A binder for this site must cover an exposed strand and a neighboring helix, where greasy side chains lie among charged ones. Burying nonpolar surface generally helps proteins associate, but pulling a charge out of water is costly unless it finds a partner. The target is a PemK/MazF family toxin from a type II toxin-antitoxin system of Photorhabdus.

Target sequence: MAQQHKTIRFTPLATIGSIVWCRFPESVGMPGPKSRPALVIAVSPTDHAVIVVYGTSQKTHQIYPGEFLIQTTDIDFELTGLAYDTKFNLNNEVKLFYDSNWFEVAPAWRALPIPVTPRMGTLPASYYDAARRAAAHLKK

Starting minibinder, 67 residues: MLRFSRDEAINSLIFLLLPPRARRAVREAAEEARRRGADLEFYPLPSGGVAIVFTDEPDAVIEVPPD

In silico complex, binder last:
């Protein structure tokens, strides 16, 4: 008989502004084939869920409405847990249960101690205005 | 456009970044959305205010100016 996988709920719930290692869905209801950074833009304590937008290191020289960029050269970049210049797209939010179906423990790229939750880091306060401006230009 | 239940609206990054008048408006809209059995969408305006839309009346945009 095939062994059943057990879903592991991650605790505590991620906080607003956390950057988390996410199996971001490419199809509705299906965890993505590989994990990527995602930004927690809202939380649901009742559902033990988070609303996330994914980050990409592709085409970071082209920033469209609803997007903002985090750069490796910024003084506070180390707070993010990211490895590359990364843009986030606030148009592509998804609500996901904060569990092992949708998230993985963060990579140990730069971390001491070794991560035990999906949390990679946090959005630095220096980017709050950029996030707000991106949200002001979301597609209607 | 960001769509939230009441709990998610007041537990969101964009909500926390709004000025006080806009935050009060979103909080009140979240209470009203719960009473209607609807959700709400909101987004900050370039002016510094906020636009609010109830999902059961998608064409009726409520704009709240900044403080």
């Amino acid at each position: 008989m095939a062994q059943q996988h057990k879903t592991i709920r991650f605790t505590p719930l991620a906080t607003i502004g956390s950057i988390v290692w996410c199996r971001f869905p490419e199809s509705v209801g299906m965890p993505g084939p590989k994990s990527r950074p995602a930004l927690v833009i809202a939380v649901s304590p009742t559902d033990h869920a988070v609303i996330v937008v994914y980050g990409t290191s592709q085409k970071t020289h082209q920033i469209y409405p609803g997007e903002f960029l985090i750069q490796t050269t910024d003084i506070d970049f180390e707070l993010t847990g990211l490895a590359y210049d990364t843009k986030f797209n606030l148009n592509n939010e998804v609500k996901l249960f904060y569990d092992s179906n949708w998230f993985e423990v963060a990579p140990a790229w730069r971390a001491l101690p070794i991560p035990v939750t999906p949390r990679m880091g946090t959005l630095p306060a220096s980017y709050y205005d950029a996030a707000r401006r991106a949200a002001a230009h979301l597609k209607k | 456009m960001l769509r939230f239940s009441r709990d998610e609206a007041i537990n969101s990054l964009i909500f926390l970044l709004l000025p006080p008048r806009a935050r009060r408006a979103v909080r009140e809209a979240a209470e009203e959305a719960r009473r209607r059995g609807a959700d709400l969408e909101f987004y900050p305006l370039p002016s510094g205010g906020v636009a609010i839309v109830f999902t059961d009346e998608p064409d009726a945009v409520i704009e709240v100016p900044p403080d």

All structures and outcomes here are model predictions, untested by experiment. Each variant mutates the parent, meaning the best binder so far.

## Variant 1: D7E and A38I

Binder D7, in the first helix, only grazes target V43 and T46, while loop residue A38 makes no lasting contact. Would D7E with A38I be expected to mature affinity?

Prediction: yes, and both carry forward. E7 hydrogen-bonds to target S44 and T46, including the T46 backbone, and rests against P45. I38 stays out of contact, so glutamate's longer reach is the likelier cause, though neither mutation is tried alone.

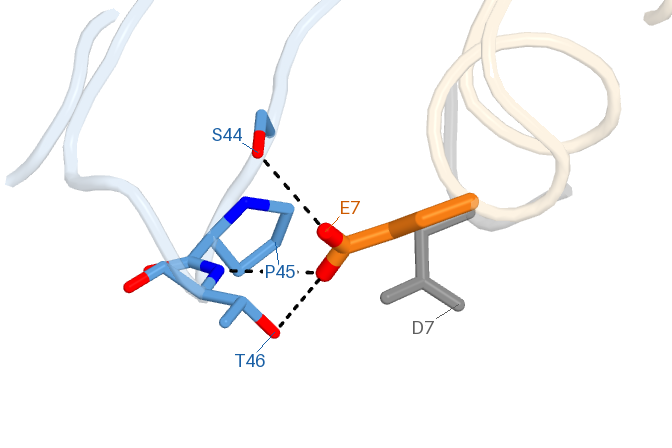
D7E beside target S44, P45 and T46, with the old side chain gray, the new one orange and target residues blue. Each close-up shows one of several predicted models, with close polar atoms joined by dashes; the text counts only contacts that most of the models share.

## Variant 2: L17A

Binder L17, in the second helix, leans on target Y128. Does L17A improve predicted binding?

Prediction: yes, binding goes up, making this the parent. A17 touches target Y128 and R132, while binder L13 and L16 gain Y128 and binder I14 gains A131. The smaller side chain may let the helix settle closer.

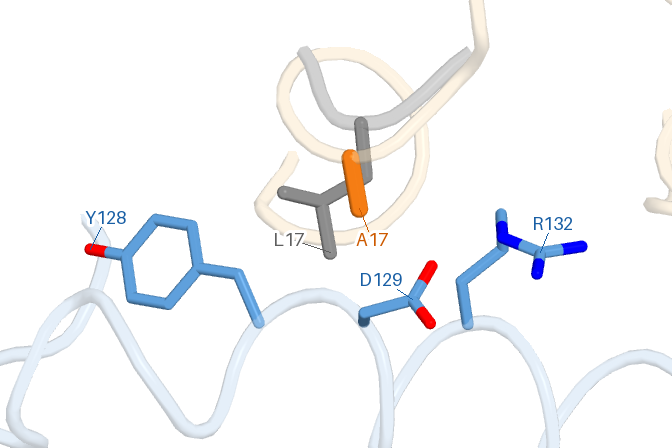
L17A with target Y128, D129 and R132.

## Variant 3: L2R, L13Q and A17E

Binder L2 touches target I41, E93 and L138. Binder L13 meets target I16, I41 and Y128, and A17 meets Y128 and R132. Does the L2R, L13Q, A17E variant retain less modelled affinity than the parent?

Prediction: yes, far less. The model cannot place it reliably. Three polar replacements probably spoil nonpolar packing, but their shares cannot be separated.

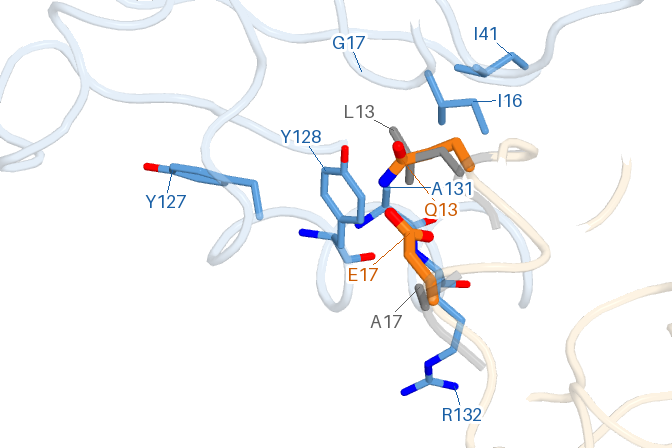
L13Q and A17E overlaid on the parent's pose, near target I16, I41, Y128 and R132.

## Variant 4: L16E

Binder L16 lies against target I16 and Y128. Up, down or flat: where does L16E send predicted binding?

Prediction: sharply down. No trustworthy complex emerges, plausibly because these neighbors cannot compensate a carboxylate for the water it loses.

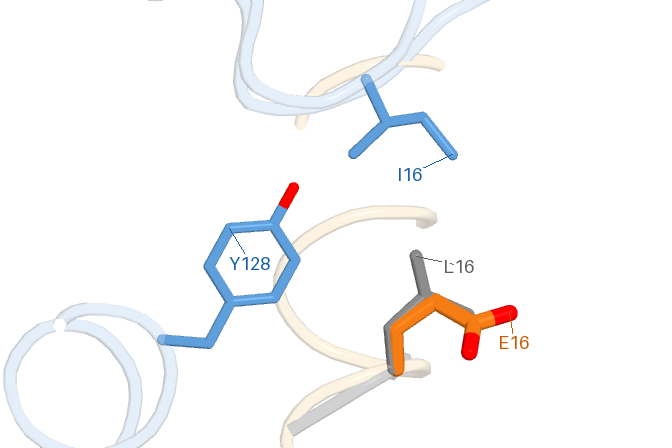
L16E overlaid on the parent's pose, with target I16 and Y128.

## Variant 5: L2I, R6P and A17F

Binder L2 contacts target I41, E93 and L138, R6 has no steady partner, and A17 contacts Y128 and R132. Do L2I, R6P and A17F together mature modelled affinity?

Prediction: yes, and all three enter the parent. I2 keeps target E93 and L138 but loses I41, P6 has no regular contact, and F17 adds A131. No single mutation can be credited.

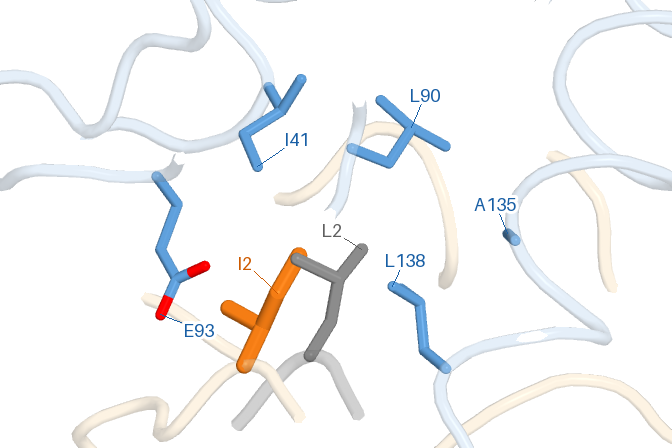
L2I among target I41, L90, E93 and L138.

## Variant 6: E8M

Binder E8, in the first helix, touches target S44 and I51 and forms a salt bridge with K95, but sits near the like-charged D47. Is E8M expected to bind better?

Prediction: no, binding stays about the same, so E8 remains. M8 keeps touching target S44, I51 and K95 and adds A42, V43, A49 and V50. Wider packing and relief from repulsion may offset the lost salt bridge.

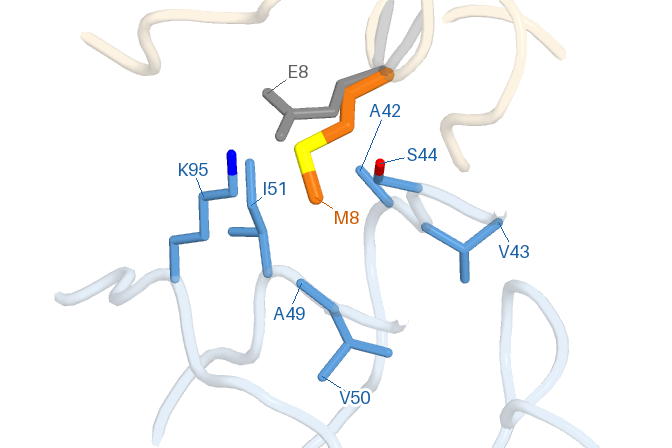
E8M with target A42, S44, V50, I51 and K95.

## Variant 7: E8L

The parent's E8 still pairs with target K95 beside S44 and I51. Does E8L leave less predicted affinity?

Prediction: yes, much less. L8 reaches target A42, V43, S44, I51 and K95, but binder F4 loses A42. Methionine also gives up the salt bridge, so shape is the likelier problem: branched leucine may fit poorly where a flexible chain adapts.

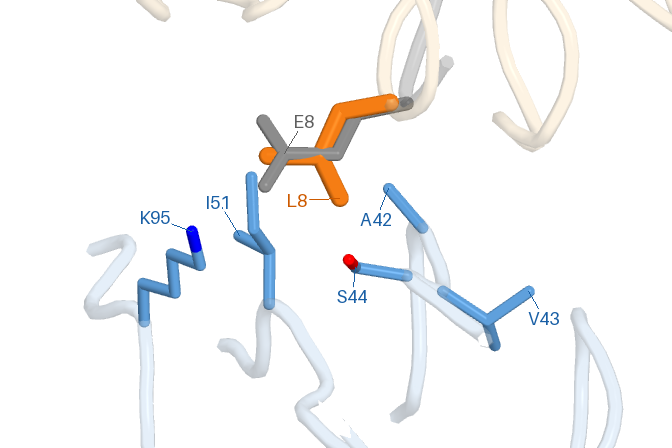
L8 from the E8L mutation, with target A42, V43, S44, I51 and K95.

## Variant 8: P44M

Binder P44, in a strand, sits against target helix residues R132, A135 and A136. Is modelled binding up, down or flat with P44M?

Prediction: down, so proline stays. M44 keeps target R132 and A136 but loses A135, and binder M1 and Y43 slip off K139. Proline's compact ring may suit this surface better.

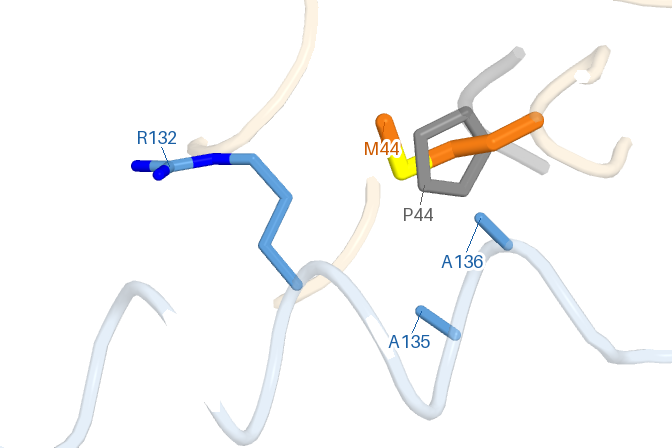
P44M beside target R132, A135 and A136.

## Variant 9: E7L and S12Y

Binder E7 hydrogen-bonds to target S44 and T46, and loop residue S12 nestles against A42. Would E7L with S12Y count as affinity-maturing in the model?

Prediction: no, affinity erodes severely. The binding pose becomes uncertain. Leucine cannot make glutamate's hydrogen bonds and tyrosine may crowd the target strand; either could be responsible.

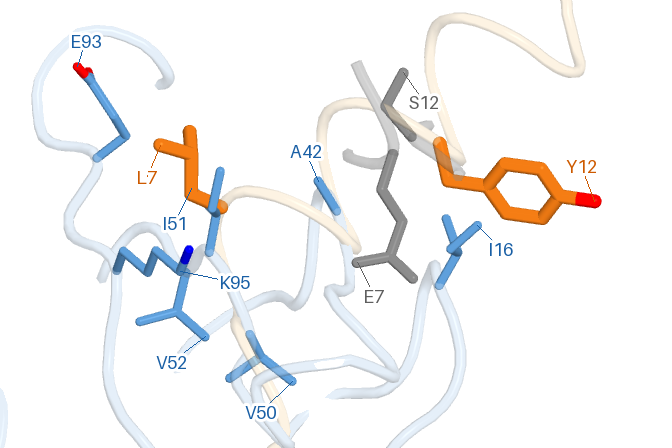
E7L and S12Y overlaid on the parent's pose, with target I16, A42, I51 and K95.

## Variant 10: E8Q and N11D

Binder E8 pairs with target K95, while N11 touches target V43 and shares a backbone hydrogen bond with it. Do E8Q and N11D improve computed binding?

Prediction: no, it binds far worse. The model finds no convincing arrangement. Losing a salt bridge while putting a charge beside valine could explain this, but the effects are entangled.

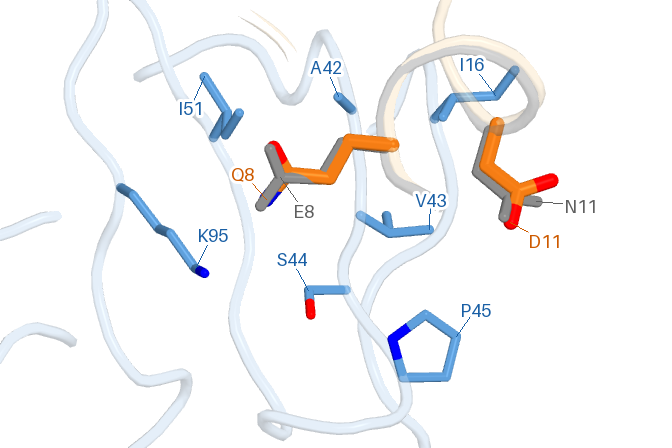
E8Q and N11D with target V43, S44, I51 and K95.

## Variant 11: I2R, L13V and F17V

Binder I2 touches target E93 and L138. Binder L13 meets target I16 and I41, and F17 covers Y128, A131 and R132. Does combining I2R, L13V and F17V leave less predicted affinity?

Prediction: yes, far less. R2 moves to target K139 and K140, V13 keeps leucine's partners, V17 loses A131, and binder F4 leaves A42 and I51. The binder's N-terminal segment may have come loose, though no one mutation can be blamed.

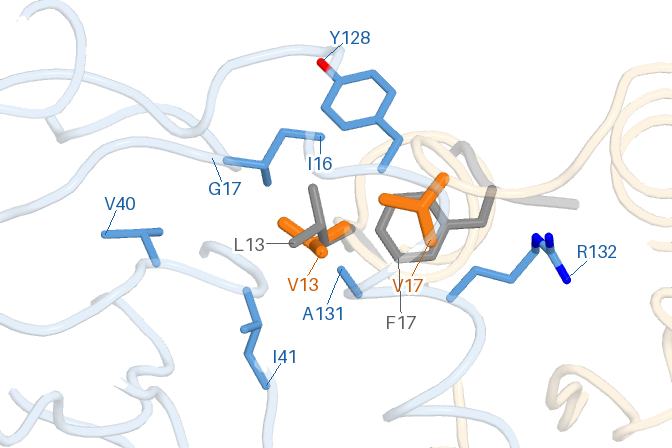
L13V and F17V with target I16, I41, Y128 and R132.

## Variant 12: F17A

Binder F17 spans target Y128, A131 and R132. Up, down or flat: what does F17A do to predicted binding?

Prediction: up, giving a new parent. A17 touches target Y128 and R132, with its backbone hydrogen-bonding to R132, and binder L13 gains L123 and Y128. Again a small residue seems to allow a closer approach, which suggests that variant 5 owes its gain to L2I, R6P or both.

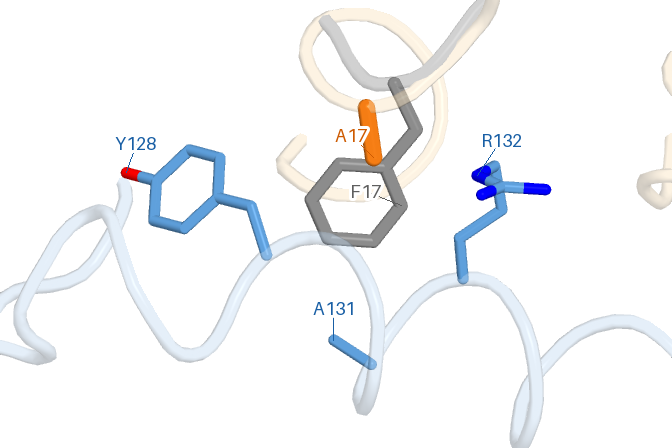
F17A beside target Y128, A131 and R132.

## Variant 13: L16V

Binder L16 now touches only target I16. Is L16V expected to mature affinity?

Prediction: no, affinity stays about flat, and leucine is kept. V16 touches target I16 and Y128. Given the glutamate result, nonpolar character seems to matter more here than exact size.

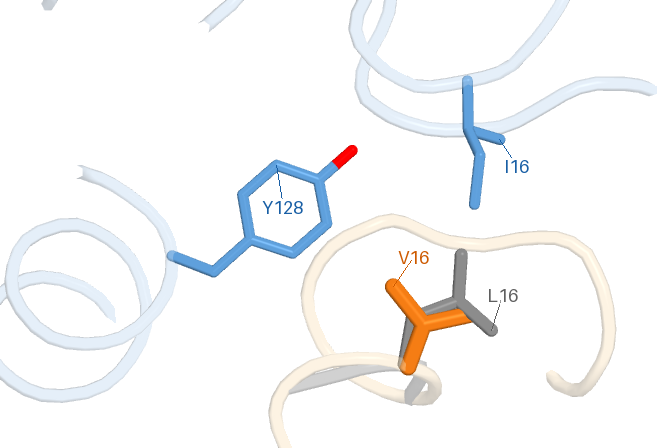
L16V with target I16 and Y128.

## Variant 14: E8W and L13F

Binder E8 lies against target S44, I51 and K95, and L13 sits among target I16, I41, L123 and Y128. Do E8W and L13F make modelled binding better?

Prediction: no, it is much worse. No dependable pose results. Either aromatic ring could overfill its space.

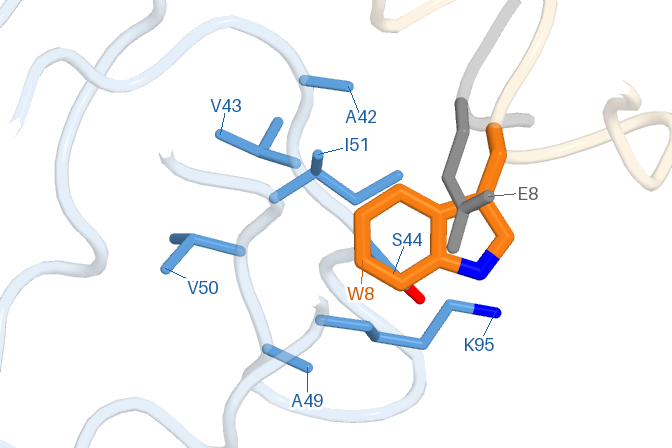
E8W with target A42, S44, I51 and K95.

## Variant 15: S12E

Binder S12 sits against target A42, between two binder residues whose backbones bond to the target strand. Does S12E retain less computed affinity?

Prediction: yes, far less. The model cannot settle on a complex. Glutamate probably brings too much bulk or charge to a close fit, consistent with the tyrosine-containing variant 9.

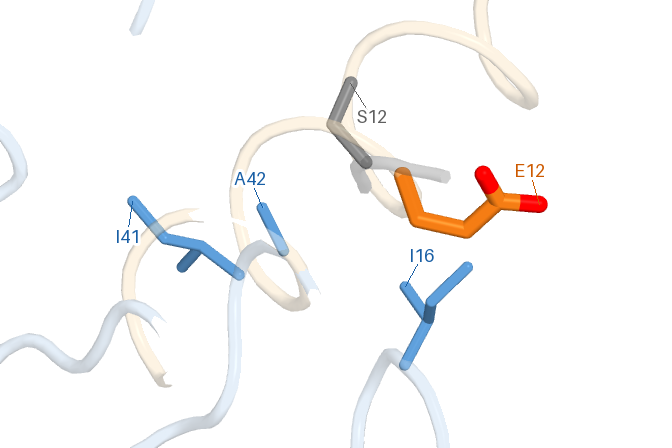
S12E overlaid on the parent's pose, near target I16, I41 and A42.

## Variant 16: Y43T

Binder Y43, in a strand, rests on target K139. Does Y43T send predicted binding up, down or leave it flat?

Prediction: essentially flat, so tyrosine remains. T43 touches target A136 instead, as does binder P44. This edge of the interface apparently needs no aromatic ring.

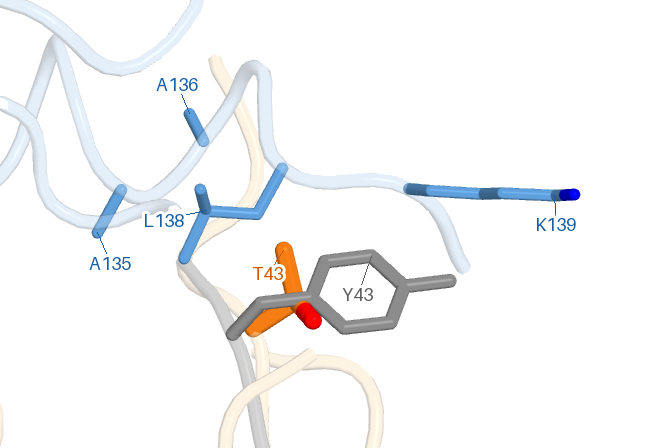
Y43T with target A135, A136, L138 and K139.

## Variant 17: I2A

Binder I2 lies against target E93 and L138. Would I2A mature modelled affinity?

Prediction: no, it erodes affinity, and isoleucine stays. A2 makes a backbone hydrogen bond to target E93 but loses both packing contacts, presumably because a methyl group is too short.

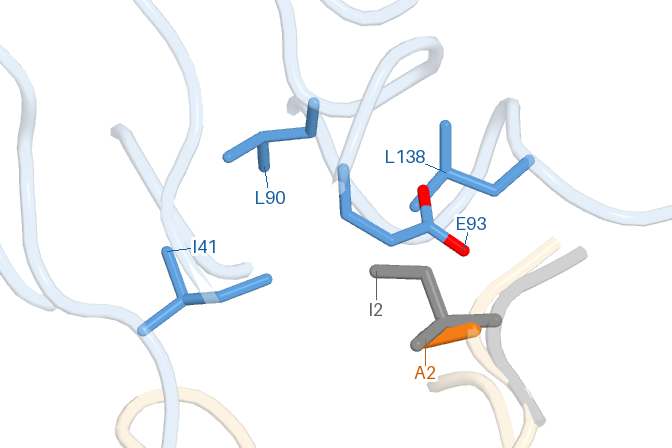
I2A among target I41, L90, E93 and L138.

## What the predictions favor

The best design is variant 12, carrying L2I, R6P, D7E, L17A and A38I, and it is predicted to bind far better than the start.

Final sequence: MIRFSPEEAINSLIFLALPPRARRAVREAAEEARRRGIDLEFYPLPSGGVAIVFTDEPDAVIEVPPD

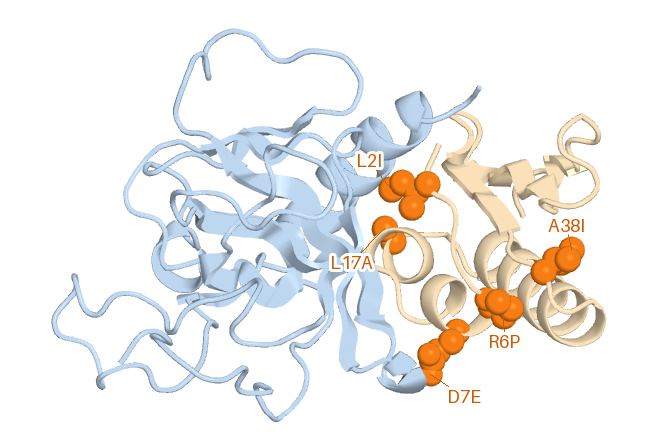
The final complex, with the target pale blue, the binder pale orange and side chains that differ from the start as orange spheres.

The modelled interface centers on the target strand, where binder N11 and L13 make backbone hydrogen bonds to target V43 and I41, and small S12 fits between them. Around this, the predictions favor nonpolar binder side chains: isoleucine at 2 against target L138, F4 against A42 and I51, L13 among I16, I41, L123 and Y128, and leucine or valine at 16. Against the target helix, they prefer alanine at binder position 17 and proline at 44.

On the polar side, they support binder E7 reaching target S44 and T46, and an unbranched glutamate or methionine at 8 beside target K95. They argue against glutamate at binder positions 12 and 16, leucine at 8, methionine at 44 and alanine at 2. Arginine at 2 and replacements for L13 appear only in unfavorable combinations, so they remain suspect without being individually implicated.